# Nanobody substitutions against an Amycolatopsis subtilisin inhibitor domain-containing protein

Target, the subtilisin inhibitor domain-containing protein from Amycolatopsis: MPLSTFAAVATLLAVAAPAHHDSSLTLTLRDDAGRIASVTLDCGPAGGSHPQHDRACQTLDSVDGDFDRLPQEQLLCPMIYAPVTATATGHWHARPVGFSRSYPNQCSANAGTASVFDFS

Starting nanobody (numbered sequentially, not by an antibody scheme): EVQLVESGGGVVQPGGSLRLSCAASGFTFSNAWLYWYRQAAGIERELIASISFEGSTTYVDSVKGRFTISRDNSENTMYLQMNSLRAEDTGLYYCAAVVIFDTPYDTRVRIYWGQGTLVTVSS

Co-folded model of the target and the binder:
């Protein structure tokens, strides 16, 4: 309610300056024609332009930001060869992150990264 | 070959300022995330600031408002402006880079570290 008595409340909301995130990453997908899709993913708290940043952050938390340990999913992917390269750069907490892996198609990339790279 | 060379460290009084530089070579500078780390005696190396390909910055709480990370891609150099220095800022300051290497045949991502430059804040 006039919760407002908490003018305190409202005024100072803008004071949350640039958001603090424990981790910040740039994720990219590049196809064999050189087209690139790119998003930012911030975690702790979740944010960035990744359309599913909450879920992606939860997934990365489960492996402490180690992209090589992301769970592999068994998906029925089409046998279409349309390769993509997934990259992640930035930092997870205090650790710099560098990851790059190629997949035979986007479905395989989603399966191999627990859909962390599902943003194109 | 990739090199990261820090400079600008020195001795300064509390409340003073220093500007550190990290000169980079051997890679396309605009393809790198860049970082400043520091290590005080007996403590693990800690991330203090980072700057993305596009210039977005992050800082740990202990330096926020006092330190500013920046990059000049035309000079292949990253900077750390340190103001209002405190005794607890004393330590060895390292730059680091996460670098993308693209070729027609593959993409690799590698992490590189500098050798460090010493900052001493004492009265």
């Amino acid at each position: 309610m006039p919760l407002s008595t908490f003018a305190a409340v409202a005024t100072l909301l803008a004071v949350a300056a640039p958001a603090h995130h424990d981790s910040s990453l740039t994720l990219t997908l590049r196809d064999d024609a050189g087209r690139i899709a790119s998003v930012t993913l911030d975690c702790g708290p979740a944010g960035g332009s990744h359309p599913q940043h909450d879920r992606a952050c939860q997934t990365l938390d489960s492996v402490d930001g180690d992209f090589d340990r992301l769970p592999q999913e068994q998906l029925l992917c089409p046998m279409i060869y349309a390769p993509v390269t997934a990259t992640a750069t930035g930092h997870w907490h205090a650790r710099p992150v560098g990851f790059s892996r190629s997949y035979p198609n986007q479905c395989s990339a989603n399966a191999g990264t627990a859909s962390v790279f599902d943003f194109s | 070959e990739v090199q990261l060379v820090e400079s600008g460290g020195g001795v300064v009084q509390p409340g003073g300022s220093l500007r550190l530089s990290c000169a980079a070579s051997g890679f396309t500078f605009s393809n790198a995330w860049l970082y400043w780390y520091r290590q005080a005696a007996g403590i693990e190396r800690e991330l203090i600031a980072s700057i993305s390909f596009e210039g977005s910055t992050t800082y740990v709480d202990s330096v926020k408002g006092r330190f500013t990370i920046s990059r000049d891609n035309s000079e292949n150099t990253m900077y750390l402006q340190m103001n209002s220095l405190r005794a607890e800022d004393t330590g060895l300051y390292y730059c680091a880079a996460v670098v993308i290497f693209d070729t027609p045949y593959d993409t690799r991502v590698r992490i590189y570290w500098g050798q460090g430059t010493l900052v001493t804040v004492s009265s």

Every structure and every effect on binding described here is a computational prediction, not a measurement.

## Mutant 1: F53→R

In the starting design, F53 of CDR2 rests against target T26 and T89. Here arginine is examined in its place, and predicted binding is greatly diminished.

The mutant has no reliable pose from which to read contacts. A long, charged side chain may be hard to accommodate beside these uncharged strand residues. The starting design remains the running best.

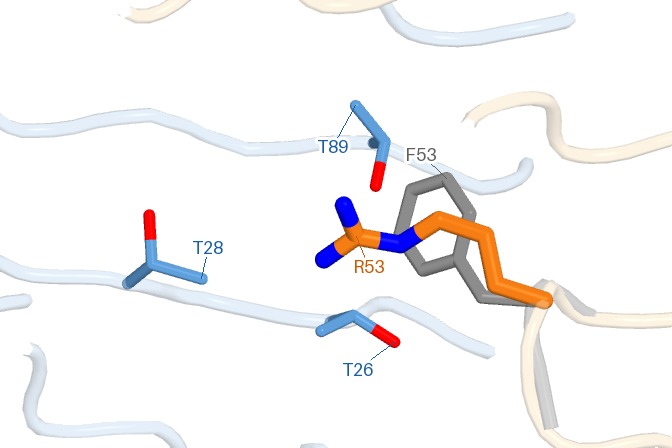
F53→R laid onto the earlier design's pose, with the old side chain gray, the new one orange and target T26, T28 and T89 blue. Here and below, any dashes link polar atoms that lie close in one sampled model; a bond that most other predictions lack is treated as absent in the text.

## Mutant 2: V98→T

V98, in CDR3, lies against target T89 and V97. It would seem that threonine leaves predicted affinity much higher, and this mutant becomes the running best.

Binder T98 keeps the contact with target T89 and forms a hydrogen bond to the backbone of target V97. Threonine has nearly the shape of valine, so it probably fills the same space while offering a hydroxyl to the strand's polar backbone.

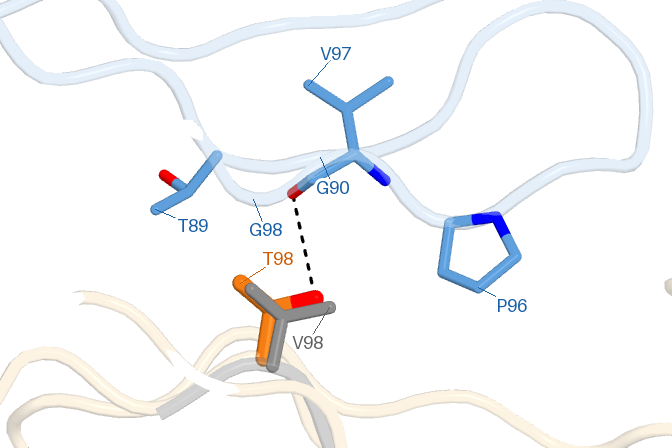
V98→T beside target T89, G90, P96, V97 and G98.

## Mutant 3: T98→L

Leucine replaces the new T98, which touches target T89 and bonds to the V97 backbone. What this produces is much weaker predicted binding, so threonine stays.

L98 meets target T89, V97 and G98 without the hydrogen bond. Binder Y35 and Y37 gain packing against target H91 and P96 respectively, but binder T107 loses target T85, and binder V109 loses target T87 and F99. The larger side chain may push the rest of CDR3 out of position.

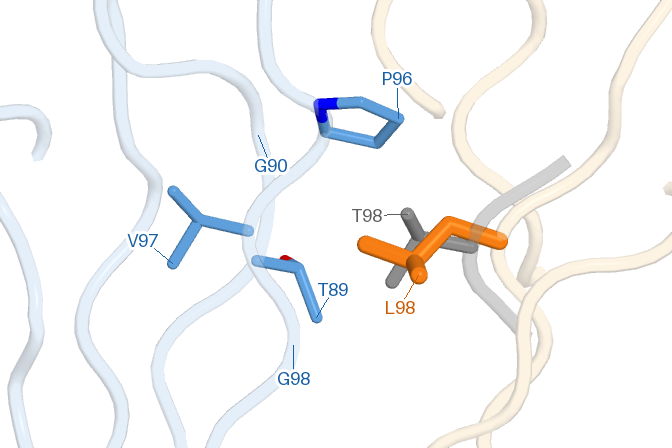
T98→L with target T89, V97, G98 and their neighbors.

## Mutant 4: W33→L

W33, in CDR1, spreads across target S24, L25, T26, T89 and G90. When leucine is examined here, modelled binding falls sharply, and tryptophan is kept.

The complex cannot be placed with confidence. Leucine is hydrophobic too, but it probably cannot span neighboring target strands as the broad, flat indole ring does.

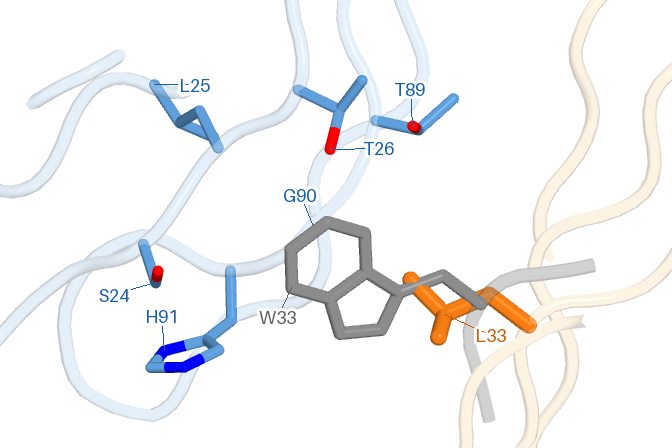
W33→L facing target S24, L25, T26, T89, G90 and H91.

## Mutant 5: V109→H

V109, in CDR3, sits against target T87, G98, F99 and S100. Histidine appears to leave computed affinity far lower, and the running best is unchanged.

No dependable pose emerges. A larger, polar ring is plausibly a poor fit where a compact hydrophobic side chain lay close to the strands.

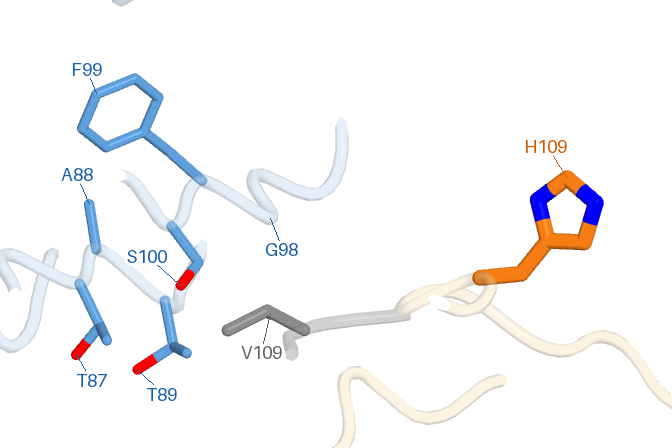
V109→H laid onto the earlier design's pose, near target T87, G98, F99 and S100.

## Mutant 6: V109→L

The same valine, with its contacts to target T87 and G98 through S100, now becomes leucine. The substitution produces much weaker predicted binding and is dropped.

Again the pose is uncertain. Since leucine preserves hydrophobicity and still fares badly, the position likely depends on valine's small size or its β-branched shape, both of which histidine also lacks.

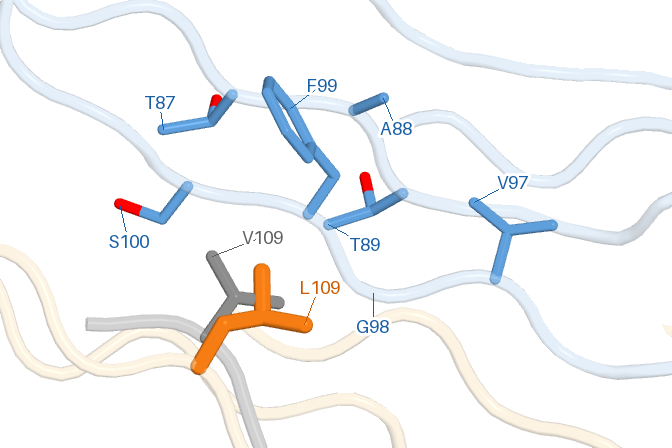
V109→L among target T87 to T89 and V97 to S100.

## Mutant 7: F53→P

In the running best, F53 of CDR2 leans only on target T26. Here proline is examined, and predicted binding is enhanced by it. The new running best carries both V98→T and F53→P.

P53 makes no consistent contact with the target. The gains appear at binder W33, which adds hydrogen bonds to target T26 and T89 and packing against H91. Removing the phenyl ring, or stiffening CDR2, may let the tryptophan settle better. This also suggests that arginine's earlier penalty came from its own bulk or charge more than from losing phenylalanine.

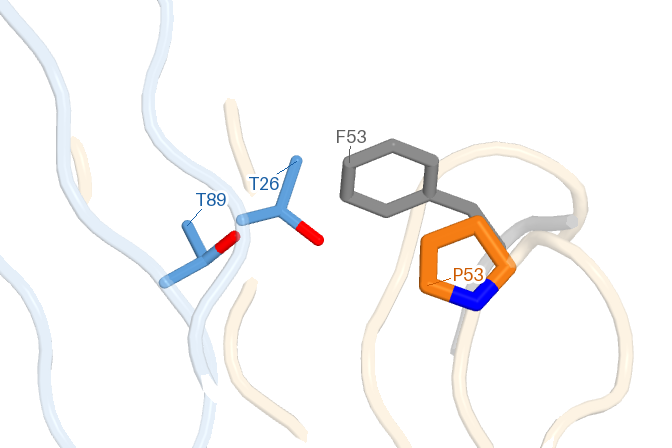
F53→P next to target T26 and T89.

## Mutant 8: Y105→E

Y105 lies in CDR3 and has no lasting contact with the target. It would seem that glutamate leaves predicted affinity about where it was, and the substitution is not carried forward.

E105 also stays clear of the target, which probably explains why exchanging an aromatic ring for a negative charge matters so little.

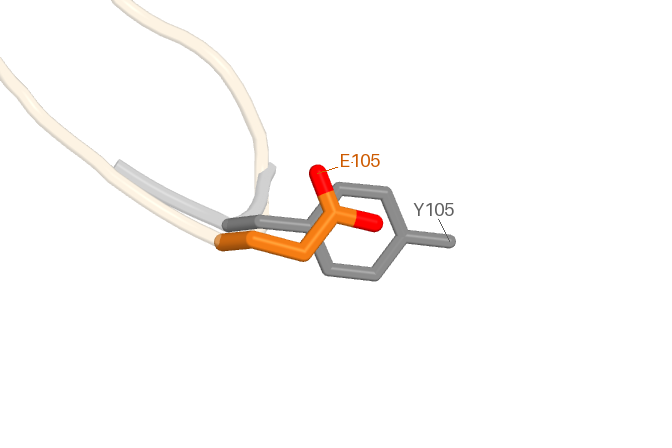
Y105→E, with no target residue near enough to be drawn.

## Mutant 9: E54→D

E54, in CDR2, only grazes target T26. What aspartate produces is essentially unaltered binding in the prediction, so the running best keeps glutamate.

D54 retains the charge on a shorter side chain and no longer touches the target consistently. The marginal contact presumably contributed little.

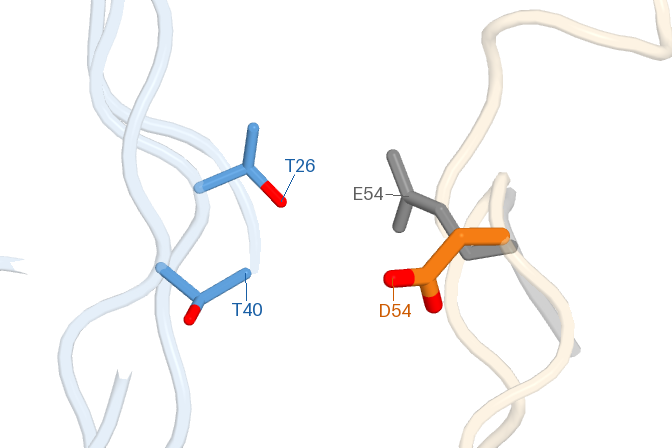
E54→D with target T26 and T40.

## Mutant 10: W33→R

Binder W33 now covers target S24, L25, T89, G90 and H91, and hydrogen bonds to T26 and T89. Arginine is examined in its place. Computed binding is greatly diminished, and tryptophan stays.

The prediction settles on no trustworthy arrangement. Arginine is large and can donate hydrogen bonds, but its flexible, charged chain is likely a poor replacement for a rigid aromatic surface.

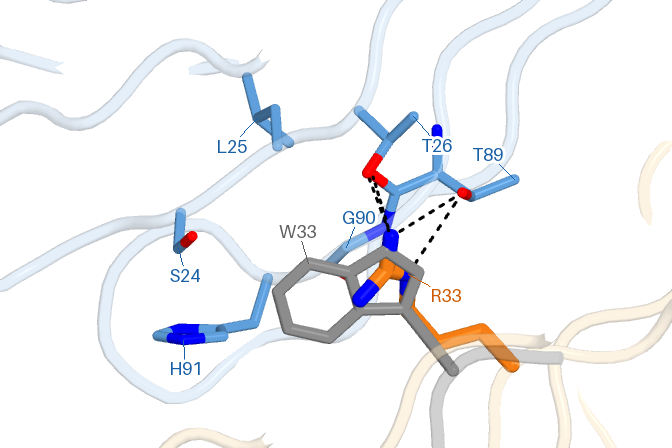
W33→R opposite target S24 to T26 and T89 to H91.

## Mutant 11: I111→V

I111, in CDR3, rests on target P96. Valine would seem to leave predicted affinity much lower, so isoleucine is retained.

V111 still touches target P96, and the contacts do not explain the size of the drop. One possibility is that isoleucine's extra carbon makes a snugger fit against the proline ring.

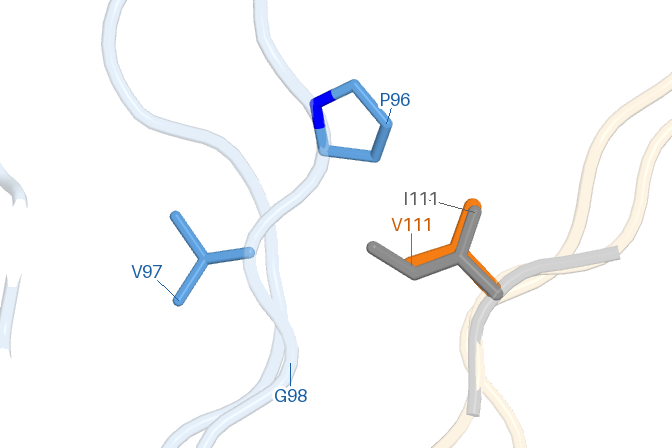
I111→V beside target P96, V97 and G98.

## Mutant 12: T98→L, with P53 present

In the running best, binder T98 touches target T89, although its hydrogen bond to the V97 backbone is no longer seen. What leucine produces in this background is much weaker modelled binding, and threonine is kept.

L98 reaches target T89, G90, P96 and V97. Binder W33 gains a hydrogen bond to the target T89 backbone, while binder Y37 and T107 gain packing against target P96 and S100 respectively. As before, however, binder T107 loses target T85, and binder V109 loses target T87 and F99. The repeated losses suggest that extra bulk here unseats CDR3, at a cost the added contacts cannot repay.

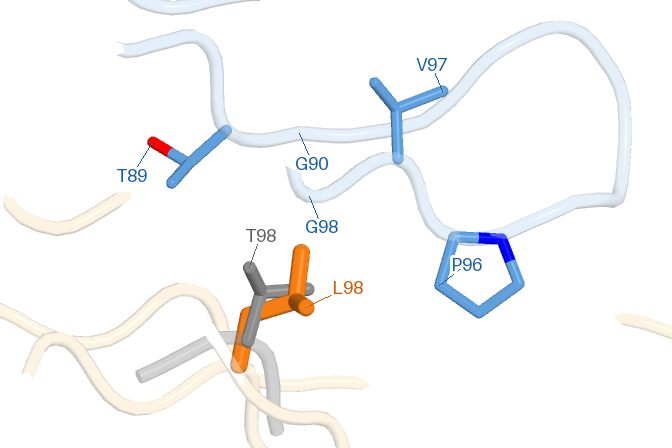
T98→L with target T89, G90, P96, V97 and G98.

## Mutant 13: W33→A

Here alanine is examined in place of W33, which bridges target S24 to T26 and T89 to H91. Predicted binding is strongly diminished, and the running best stands.

A33 merely brushes target T89 and G90. Binder T58 gains a hydrogen bond to target H91, but binder Y35 loses its packing there, and binder V109 loses target T87. A methyl group likely leaves most of the indole's space empty, loosening the surrounding interface.

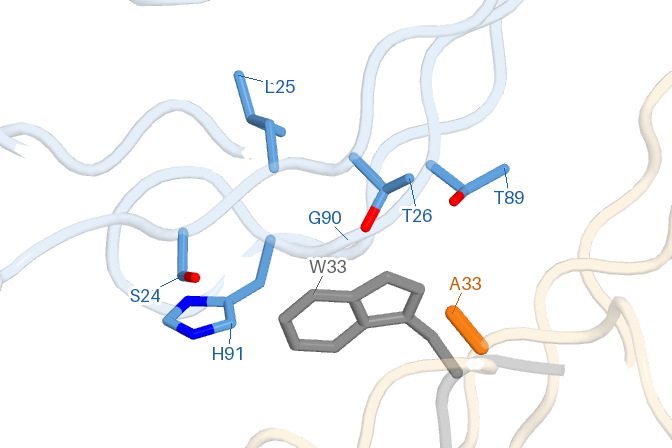
W33→A near target S24, L25, T26, T89, G90 and H91.

## Mutant 14: Y59→E

Y59, in CDR2, makes only glancing contact with H20 in a target loop. Glutamate appears to leave computed affinity roughly where it was, and it is not adopted.

E59 has no stable target contact. The position seems too peripheral for either the ring or the charge to count for much.

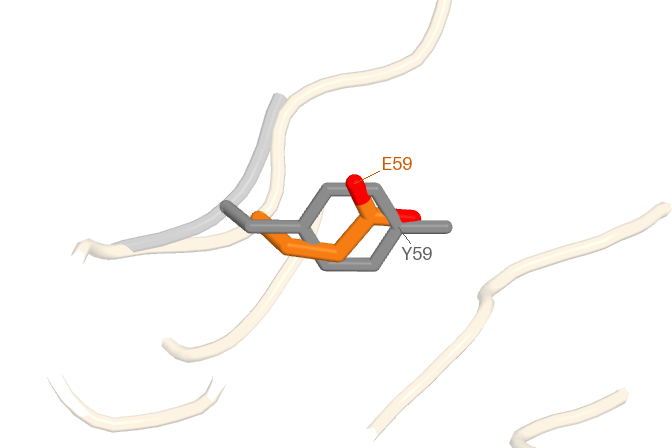
Y59→E, with no target residue close enough to appear.

## Mutant 15: T58→L

T58, also in CDR2, lightly touches target S24 and H91. What leucine produces is weaker predicted binding, so threonine remains.

L58 presses against target H20 and H91, and this added packing does not account for the decline. A small polar side chain may suit these histidines better than a bulkier hydrophobic one.

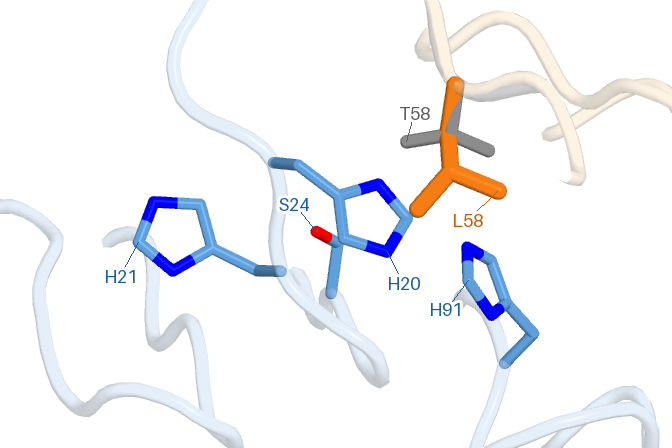
T58→L among target H20, H21, S24 and H91.

## Mutant 16: W33→S

Serine is examined at binder W33, whose contacts run across target S24 to T26 and T89 to H91. Expected binding is greatly diminished, and the running best keeps tryptophan.

No reliable pose is obtained. Serine offers a hydroxyl but little surface, which fits the inference from leucine, arginine and alanine that this site needs the breadth of the indole.

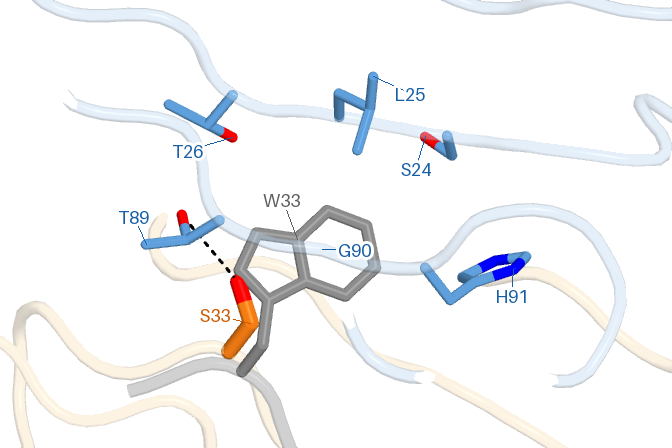
W33→S facing target S24 to T26 and T89 to H91.

## The design with V98→T and F53→P

The overall best is mutant 7, which carries V98→T and F53→P. It is predicted to bind far better than the starting nanobody, and its interface is modelled with confidence.

Final sequence: EVQLVESGGGVVQPGGSLRLSCAASGFTFSNAWLYWYRQAAGIERELIASISPEGSTTYVDSVKGRFTISRDNSENTMYLQMNSLRAEDTGLYYCAATVIFDTPYDTRVRIYWGQGTLVTVSS

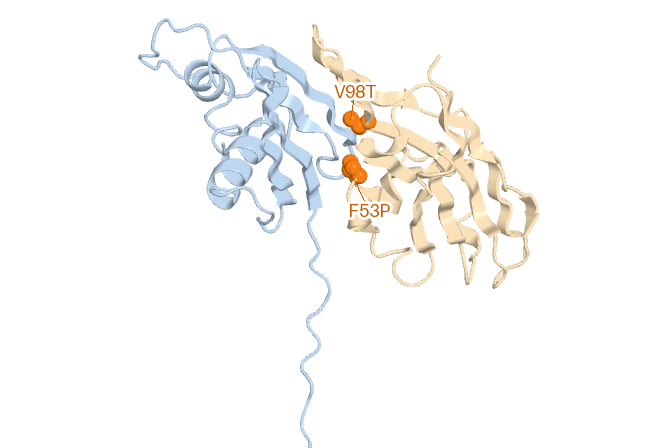
The whole final complex, with the target pale blue, the binder pale orange and the side chains from V98→T and F53→P as orange spheres.

## What this target wants from a binder

The predictions favor a broad aromatic anchor and closely fitted side chains along the target's strands. Binder W33 is that anchor, spanning target S24 to T26 and T89 to H91. In CDR3, they favor a small hydroxyl-bearing threonine at 98 against target T89, a compact valine at 109 against target T87 and G98 to S100, and isoleucine at 111 against target P96. Proline is preferred at binder position 53, apparently through its effect on W33.

Other modelled contacts were never tested by substitution. Binder Y35 and Y37 hydrogen bond to the backbone of target G90 and A94 respectively, and binder S50 to target H91. Binder L47 lies against target H91 and A94, binder I100 meets target T89, and binder D102 forms a salt bridge with target R30.

On the binder, the predictions disfavor replacing W33, enlarging 98 or 109, shortening 111, and placing arginine at 53 or leucine at 58. The substitutions tried at peripheral positions 54, 59 and 105 make little difference. Added contacts alone are a poor guide: leucine at 58 or 98 packs against more of the target, yet lowers predicted affinity.